Client: What surface of the target does this nanobody cover?

Consultant: A patch of helices and loops, with acidic, basic and hydrophobic side chains, on the methylated-DNA--protein-cysteine methyltransferase of Trichoplax. All structures and binding effects here are model predictions, not experimental findings.

Client: These are the sequences, numbered sequentially along each chain rather than by an antibody scheme.

Target: MDDEIEMAEVLVPIGKIRIQLSAGILNKIKILPAQGKCVKVARLDGDFKQLSPPMQKCVEWMLAYFNNIKQMPLNASELPLPAFDEDSFTSKVYKTLTEEIGPGKTISYGDLASLAGRDRAARAVGSAMKRNDLPIVIPCHRVVKNDGGLGNYSSYNGCITKEWLIKHEQSC

Starting nanobody: QVQLVESGGGLVQAEGSLRLSCLVSGDTSLLVFLGWYRQAPGKQREFVARILDSGRILYADSVRGRFTISKDNSKKTLYLQMGSLQPEDTAVYYCRLSQGRSYWGQGTQVTVSS

Here is the predicted structure of the unmutated complex.
Amino acid sequence: MDDEIEMAEVLVPIGKIRIQLSAGILNKIKILPAQGKCVKVARLDGDFKQLSPPMQKCVEWMLAYFNNIKQMPLNASELPLPAFDEDSFTSKVYKTLTEEIGPGKTISYGDLASLAGRDRAARAVGSAMKRNDLPIVIPCHRVVKNDGGLGNYSSYNGCITKEWLIKHEQSC
Amino acid sequence: QVQLVESGGGLVQAEGSLRLSCLVSGDTSLLVFLGWYRQAPGKQREFVARILDSGRILYADSVRGRFTISKDNSKKTLYLQMGSLQPEDTAVYYCRLSQGRSYWGQGTQVTVSS
Repeated sequence: MDDEIEMAEVLVPIGKIRIQLSAGILNKIKILPAQGKCVKVARLDGDFKQLSPPMQKCVEWMLAYFNNIKQMPLNASELPLPAFDEDSFTSKVYKTLTEEIGPGKTISYGDLASLAGRDRAARAVGSAMKRNDLPIVIPCHRVVKNDGGLGNYSSYNGCITKEWLIKHEQSC
Repeated sequence: QVQLVESGGGLVQAEGSLRLSCLVSGDTSLLVFLGWYRQAPGKQREFVARILDSGRILYADSVRGRFTISKDNSKKTLYLQMGSLQPEDTAVYYCRLSQGRSYWGQGTQVTVSS
């Protein structure tokens, strides 16, 4: 029972967001296509009261991101995140990105590497972005090339989704 | 677009002080950080000091305790107060601004004589 996977899906303008907890810890987010639906306002697919308290927090955060981005603190500090590995450069990259690069802002791969403690490690930052299991919450979509180009995005619909998320955040 | 203009460089004796200024113009509403970098002859450009939009300040180990970064938002100016200068601090100092794209000033020469 304590090791069970809990999942919830939020319908959003870009498809749907699947949120997964493992033992009450947020461990995976996926951006998925929504079959034949056009949703203007994000909503939970299912019954909010049936969700665990940690999942309720994740769902509330995700709904606020899509519906009320101006009115809520949107860093991940209140979410049930995995423990941070202080000795991992990848963990430092995710922490720096989440804490310092707020909605509407973008940063280059090289500058993020430098902020995370390793000048000239832009390639390692790129690998960390590709392996990000918690898109949106760890905002890898805000990491761009130094010339302003979007680069790659590994979630559903690639750079179309990345551009949408950036523009959504900047519309505030 | 964003422009950065450094000033305040010059020749100074060892153990002396200088204050560098960087005037920032243009739209900085998406600012992530302002900072100072330097490049000595024959070496790669290196980080010196940085102030994030959050207010958090970071220094390279080689300058910690000797240099102070600050900004004056009303004057749109970034400062680097350099104290206890040594010959190894001799370099062209560059102002940098990051807001996705990186912007650089033209640089100001600092020369520390023995």

Each candidate is compared with the parent, the best design so far. What about F33Y in CDR1 with L52R in CDR2?

Consultant: It ranks far lower. In the parent, the binder's Phe33 and Leu52 both rest against the target's Leu115, whereas this candidate has no reliable pose. Polar groups may suit that hydrophobic spot poorly.

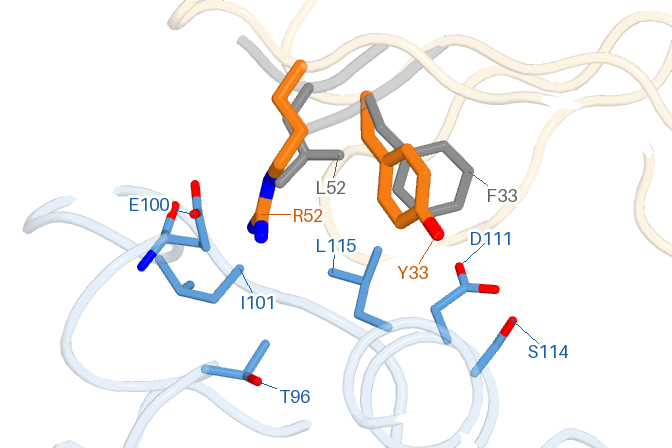
L52R and F33Y laid onto the parent's pose near target Glu100, Asp111 and Leu115, with old side chains gray, new ones orange and the target blue. In every panel, a dashed line is a polar contact in that particular model; the text counts only contacts that most of the models share.

Client: And L30R, Q99E and R101K?

Consultant: These are expected to help, and make the new parent. Where Leu30 only grazed the target, Arg30 hydrogen-bonds to the backbone of its Gly104 and Gln170. In CDR3, the binder's Glu99 gains a backbone hydrogen bond to target Thr106, while Lys101 stays peripheral. The added bonds may outweigh Phe33 losing Leu115.

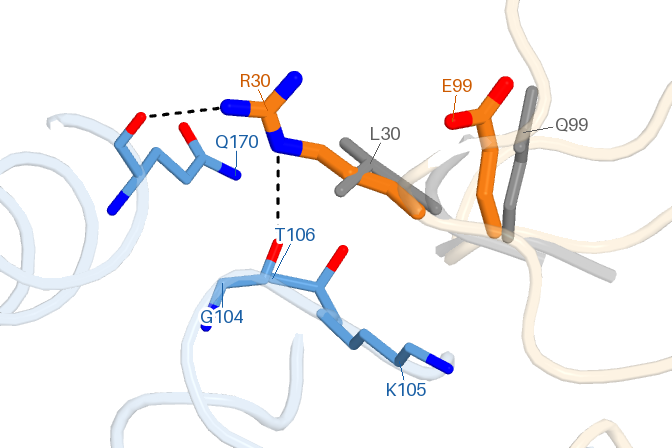
L30R and Q99E beside target Gly104, Thr106 and Gln170.

Client: R30N, V32M and R50T?

Consultant: Binding is much less likely, by the model. No dependable pose emerges. The parent's Arg30 bonds, Val32 packing on target Ile101 and Arg50 bond to target Ser114 are all disturbed together, so the cause is unclear.

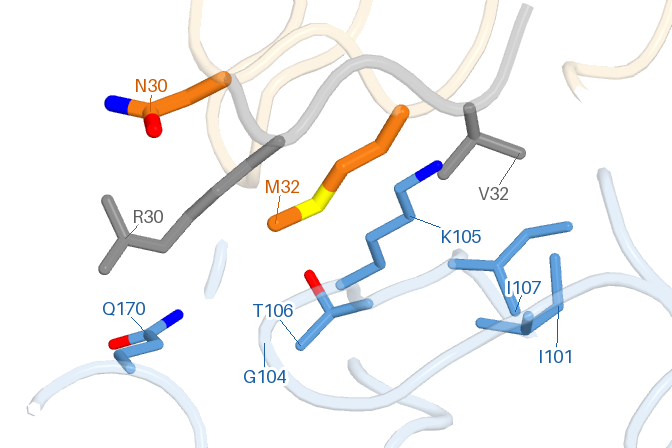
V32M and R30N near target Ile101, Gly104 and Gln170.

Client: L58G alone, in CDR2?

Consultant: It ranks higher and becomes the parent. Leu58 hardly reached the target's Leu115, and glycine makes no lasting contact, so the contacts don't explain the gain.

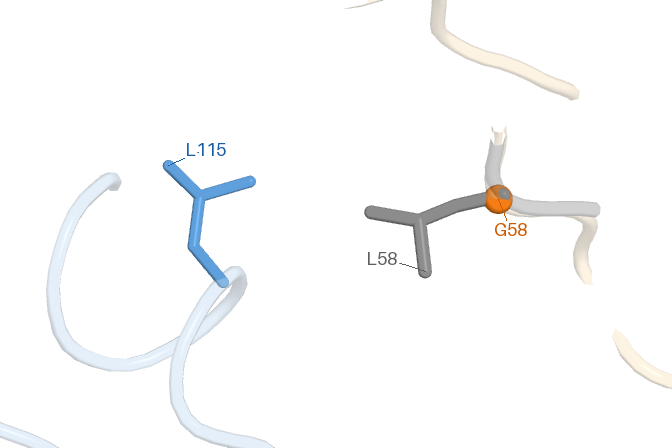
L58G near target Leu115.

Client: L31Q with S98E?

Consultant: The pair is expected to hurt badly. Ser98 hydrogen-bonded to the target's Asp111, and glutamate puts a negative charge beside that acid, probably repelling it. Gln31 keeps the backbone bond to target Lys105, but Arg30 loses both its bonds.

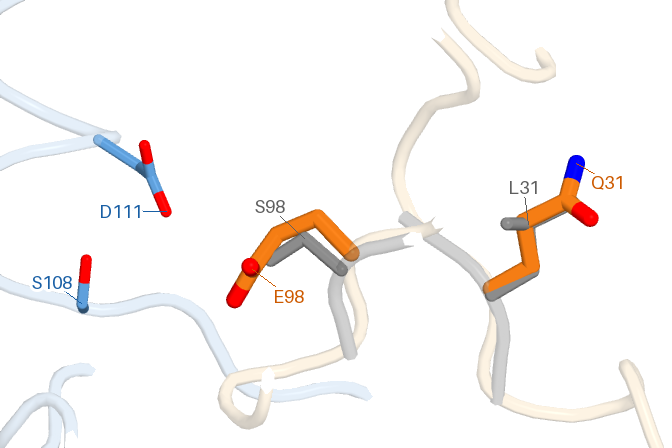
S98E and L31Q, with target Ser108 and Asp111.

Client: L31A with S54E?

Consultant: That candidate ranks lower. Ala31 also keeps the backbone bond, but Glu54 gives up serine's hydrogen bond to the target's Glu100, plausibly because two acids avoid each other. Arg30's bonds and Val32's packing on Ile101 go too, although Lys101 now touches target Asp147.

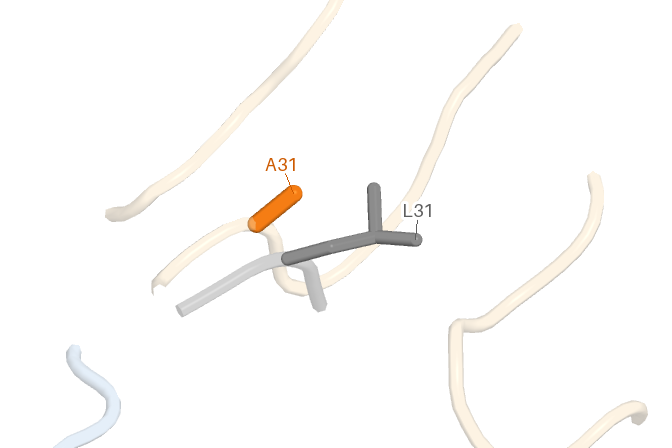
L31A, with no target residue close enough to draw.

Client: V32Y, F33K and D53E?

Consultant: The ranking drops steeply, with no convincing pose. In the parent, Val32 nestles against the target's Ile101 and Lys105, Phe33 lies on Asp111, and Asp53 forms a salt bridge with Lys105. Added bulk, charge or length could each upset that fit.

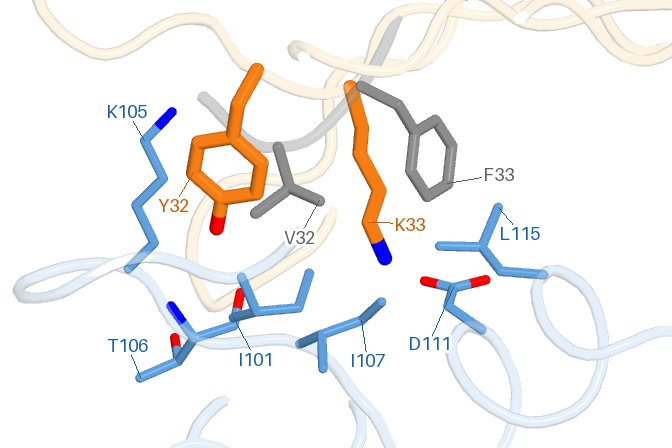
F33K and V32Y laid onto the parent's pose near target Ile101, Lys105 and Asp111.

Client: L31K with R96Y?

Consultant: This one is far more likely to bind, by the model, and takes over as parent. Tyr96 replaces arginine's salt bridge to the target's Asp111 with a hydrogen bond plus packing. Phe33 regains Leu115, and the binder's Ser102 pairs backbones with target Asn146. Lys31 just keeps the backbone bond to Lys105, so tyrosine looks the likelier contributor, though both changed together.

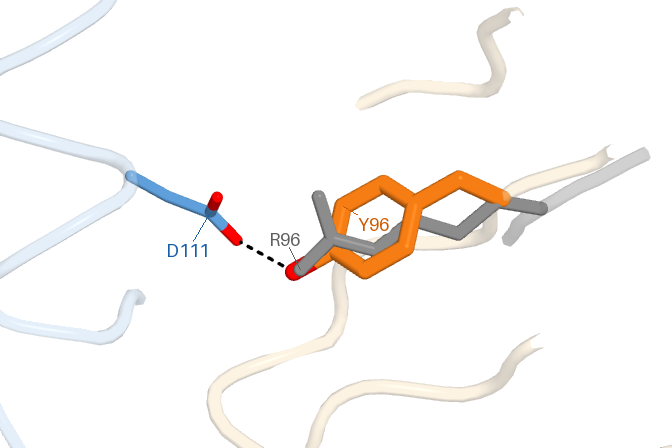
R96Y beside target Asp111.

Client: F33P, Y96R and G100T?

Consultant: They are expected to hurt greatly, and the model settles on no trustworthy pose. The swaps remove two rings from around the target's Asp111 and add a side chain where the binder's Gly100 pairs backbones with Thr106. Any of these could be responsible.

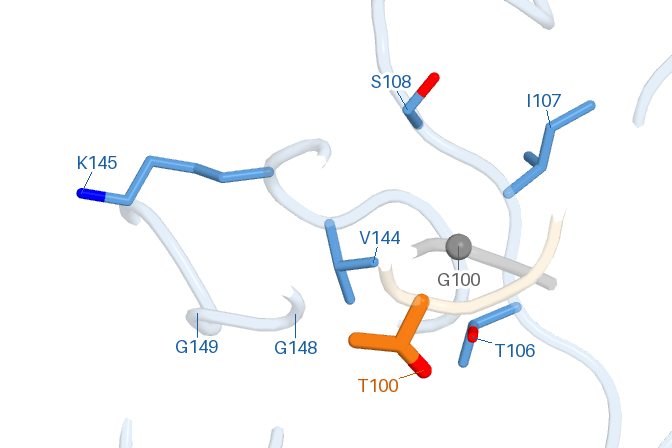
G100T laid onto the parent's pose near target Thr106, Val144 and Gly148.

Client: R30L, R56K and S102G?

Consultant: The ranking is essentially unchanged, so the parent stays. Leu30 packs on the target's Gln170 without arginine's hydrogen bonds. Lys56 keeps the salt bridge to target Glu100 and adds one to target Glu99. Gly102 retains the backbone bond to Asn146, while the binder's own Glu99 loses Thr106. Gains and losses may cancel.

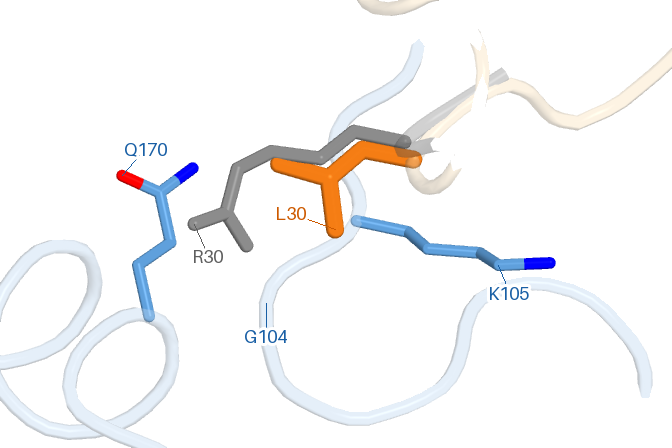
R30L near target Gly104, Lys105 and Gln170.

Client: Y96N by itself?

Consultant: It ranks far below the parent. Asparagine holds no steady contact where tyrosine engaged the target's Asp111, and Phe33 slips off Leu115. It can hydrogen-bond, but is probably too short.

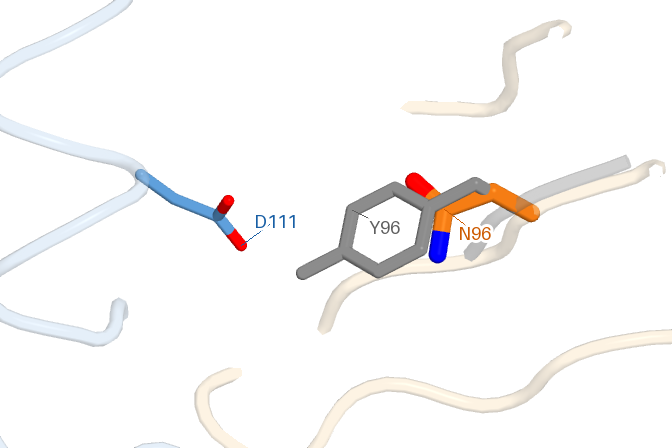
Y96N near target Asp111.

Client: And Y96I?

Consultant: By the model, binding is much less likely. Isoleucine loses the target's Asp111, and the Phe33 contact with Leu115 and Ser102 bond to Asn146 disappear. Hydrophobic bulk apparently cannot replace a long ring with a hydroxyl tip.

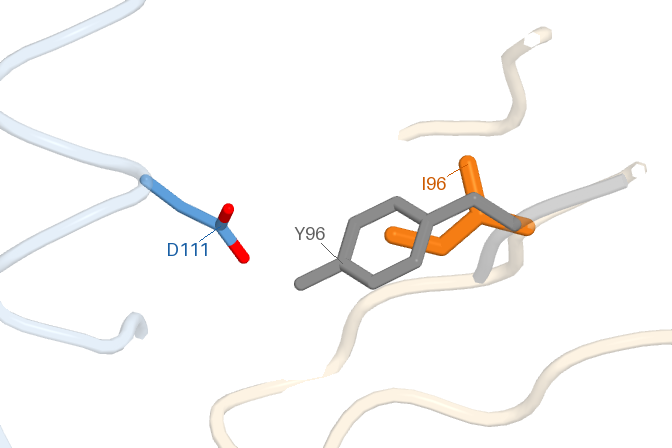
Y96I near target Asp111.

Client: R50S with E99S?

Consultant: Expect these to hurt a lot. Arg50 bonded to the target's Ser114 and lay against Leu115, which the short serine scarcely reaches. In CDR3, the backbone bonds from position 99 to Thr106 and from Ser102 to Asn146 also vanish, so both regions may contribute.

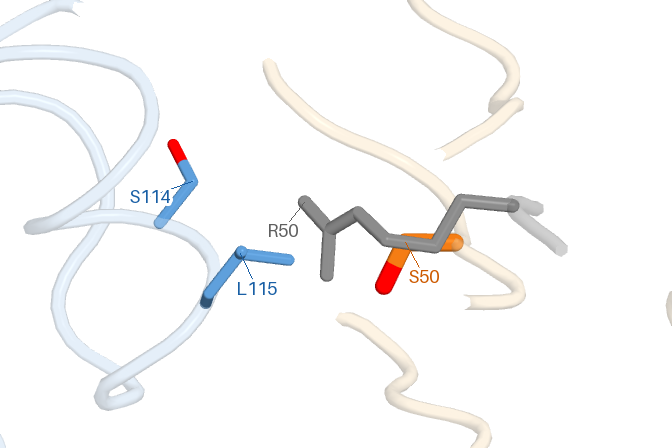
R50S near target Ser114 and Leu115.

Client: R30G, R56K and Y96R?

Consultant: This candidate ranks much lower. Gly30 loses the target's Gly104 and Gln170, Lys56 bridges its Glu99 and Glu100, and Arg96 restores the Asp111 salt bridge. Phe33, Gln44 and Ser102 lose Leu115, Arg120 and Asn146 respectively. Since Lys56 appeared earlier without a net cost, the other swaps are likelier causes.

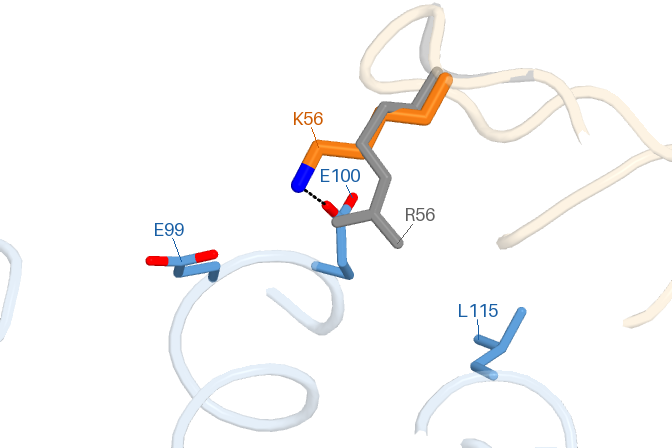
R56K beside target Glu99 and Glu100.

Client: G100Y alone?

Consultant: It is expected to hurt severely. Tyrosine gains packing on the target's Val144 and Gly148, but glycine's backbone bond to Thr106 is lost, along with those made by the binder's Glu99 and Ser102. The ring probably pushes CDR3 out of place.

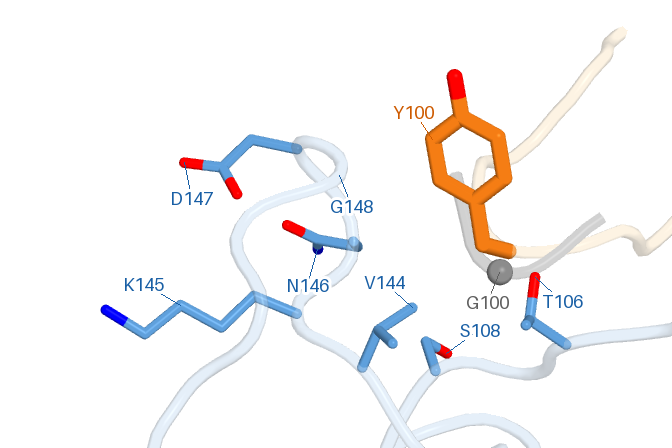
G100Y among target Thr106, Val144, Asn146 and Gly148.

Client: R50F with S54G?

Consultant: They rank far lower. Phe50 still packs on the target's Leu115 but cannot replace arginine's hydrogen bond to Ser114. Gly54 loses Glu100, and Arg30 its bond to Gln170. Packing alone seems not to cover those losses.

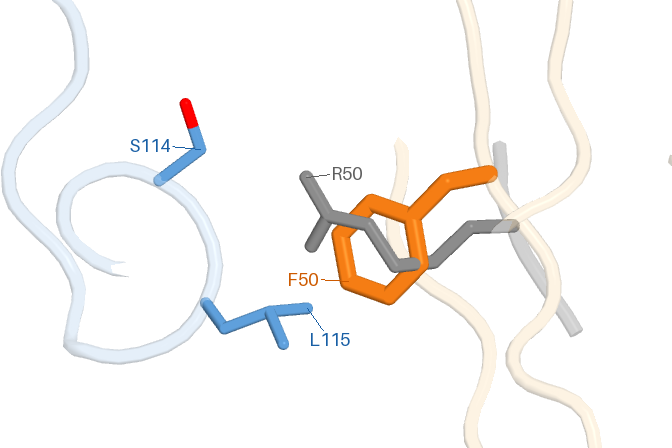
R50F near target Ser114 and Leu115.

Client: Which design is best overall?

Consultant: The one carrying L30R, L31K, L58G, R96Y, Q99E and R101K. It ranks far above the start, with a confidently predicted interface.

Final nanobody: QVQLVESGGGLVQAEGSLRLSCLVSGDTSRKVFLGWYRQAPGKQREFVARILDSGRIGYADSVRGRFTISKDNSKKTLYLQMGSLQPEDTAVYYCYLSEGKSYWGQGTQVTVSS

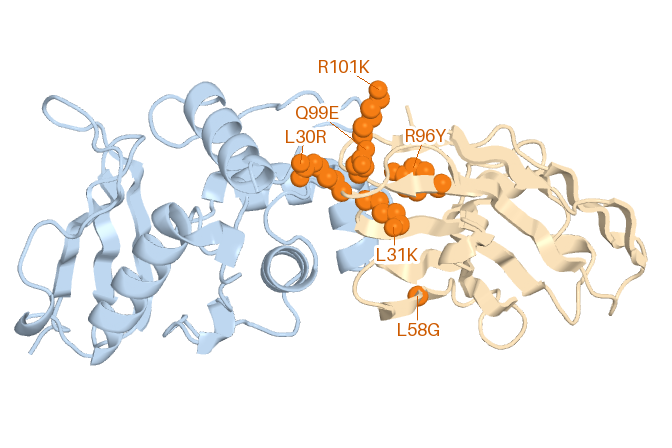
The final complex, with the target pale blue, the binder pale orange and changed side chains as orange spheres.

Client: What does this target want from a binder?

Consultant: The clearest predicted preferences, from single swaps, are tyrosine at binder position 96, bonding and packing with the target's Asp111, and glycine at 100, letting the CDR3 backbone meet Thr106. Glycine also beats leucine at 58.

Combined swaps give weaker evidence. The predictions favor hydrophobic Val32, Phe33 and Leu52 against the target's Ile101 and Leu115, and a long Arg50 reaching Ser114. They favor small hydrogen-bond donors at 54 and 98 and a positive charge at 56, facing the acidic Glu100 and Asp111, with Asp53 opposite Lys105. Positions 31 and 102 bond through their backbones and look more tolerant, and Arg30's bonds may be dispensable.

They disfavor acids facing Glu100 or Asp111, shorter side chains at 50 or 96, and bulk at 100 that costs CDR3 its backbone hydrogen bonds.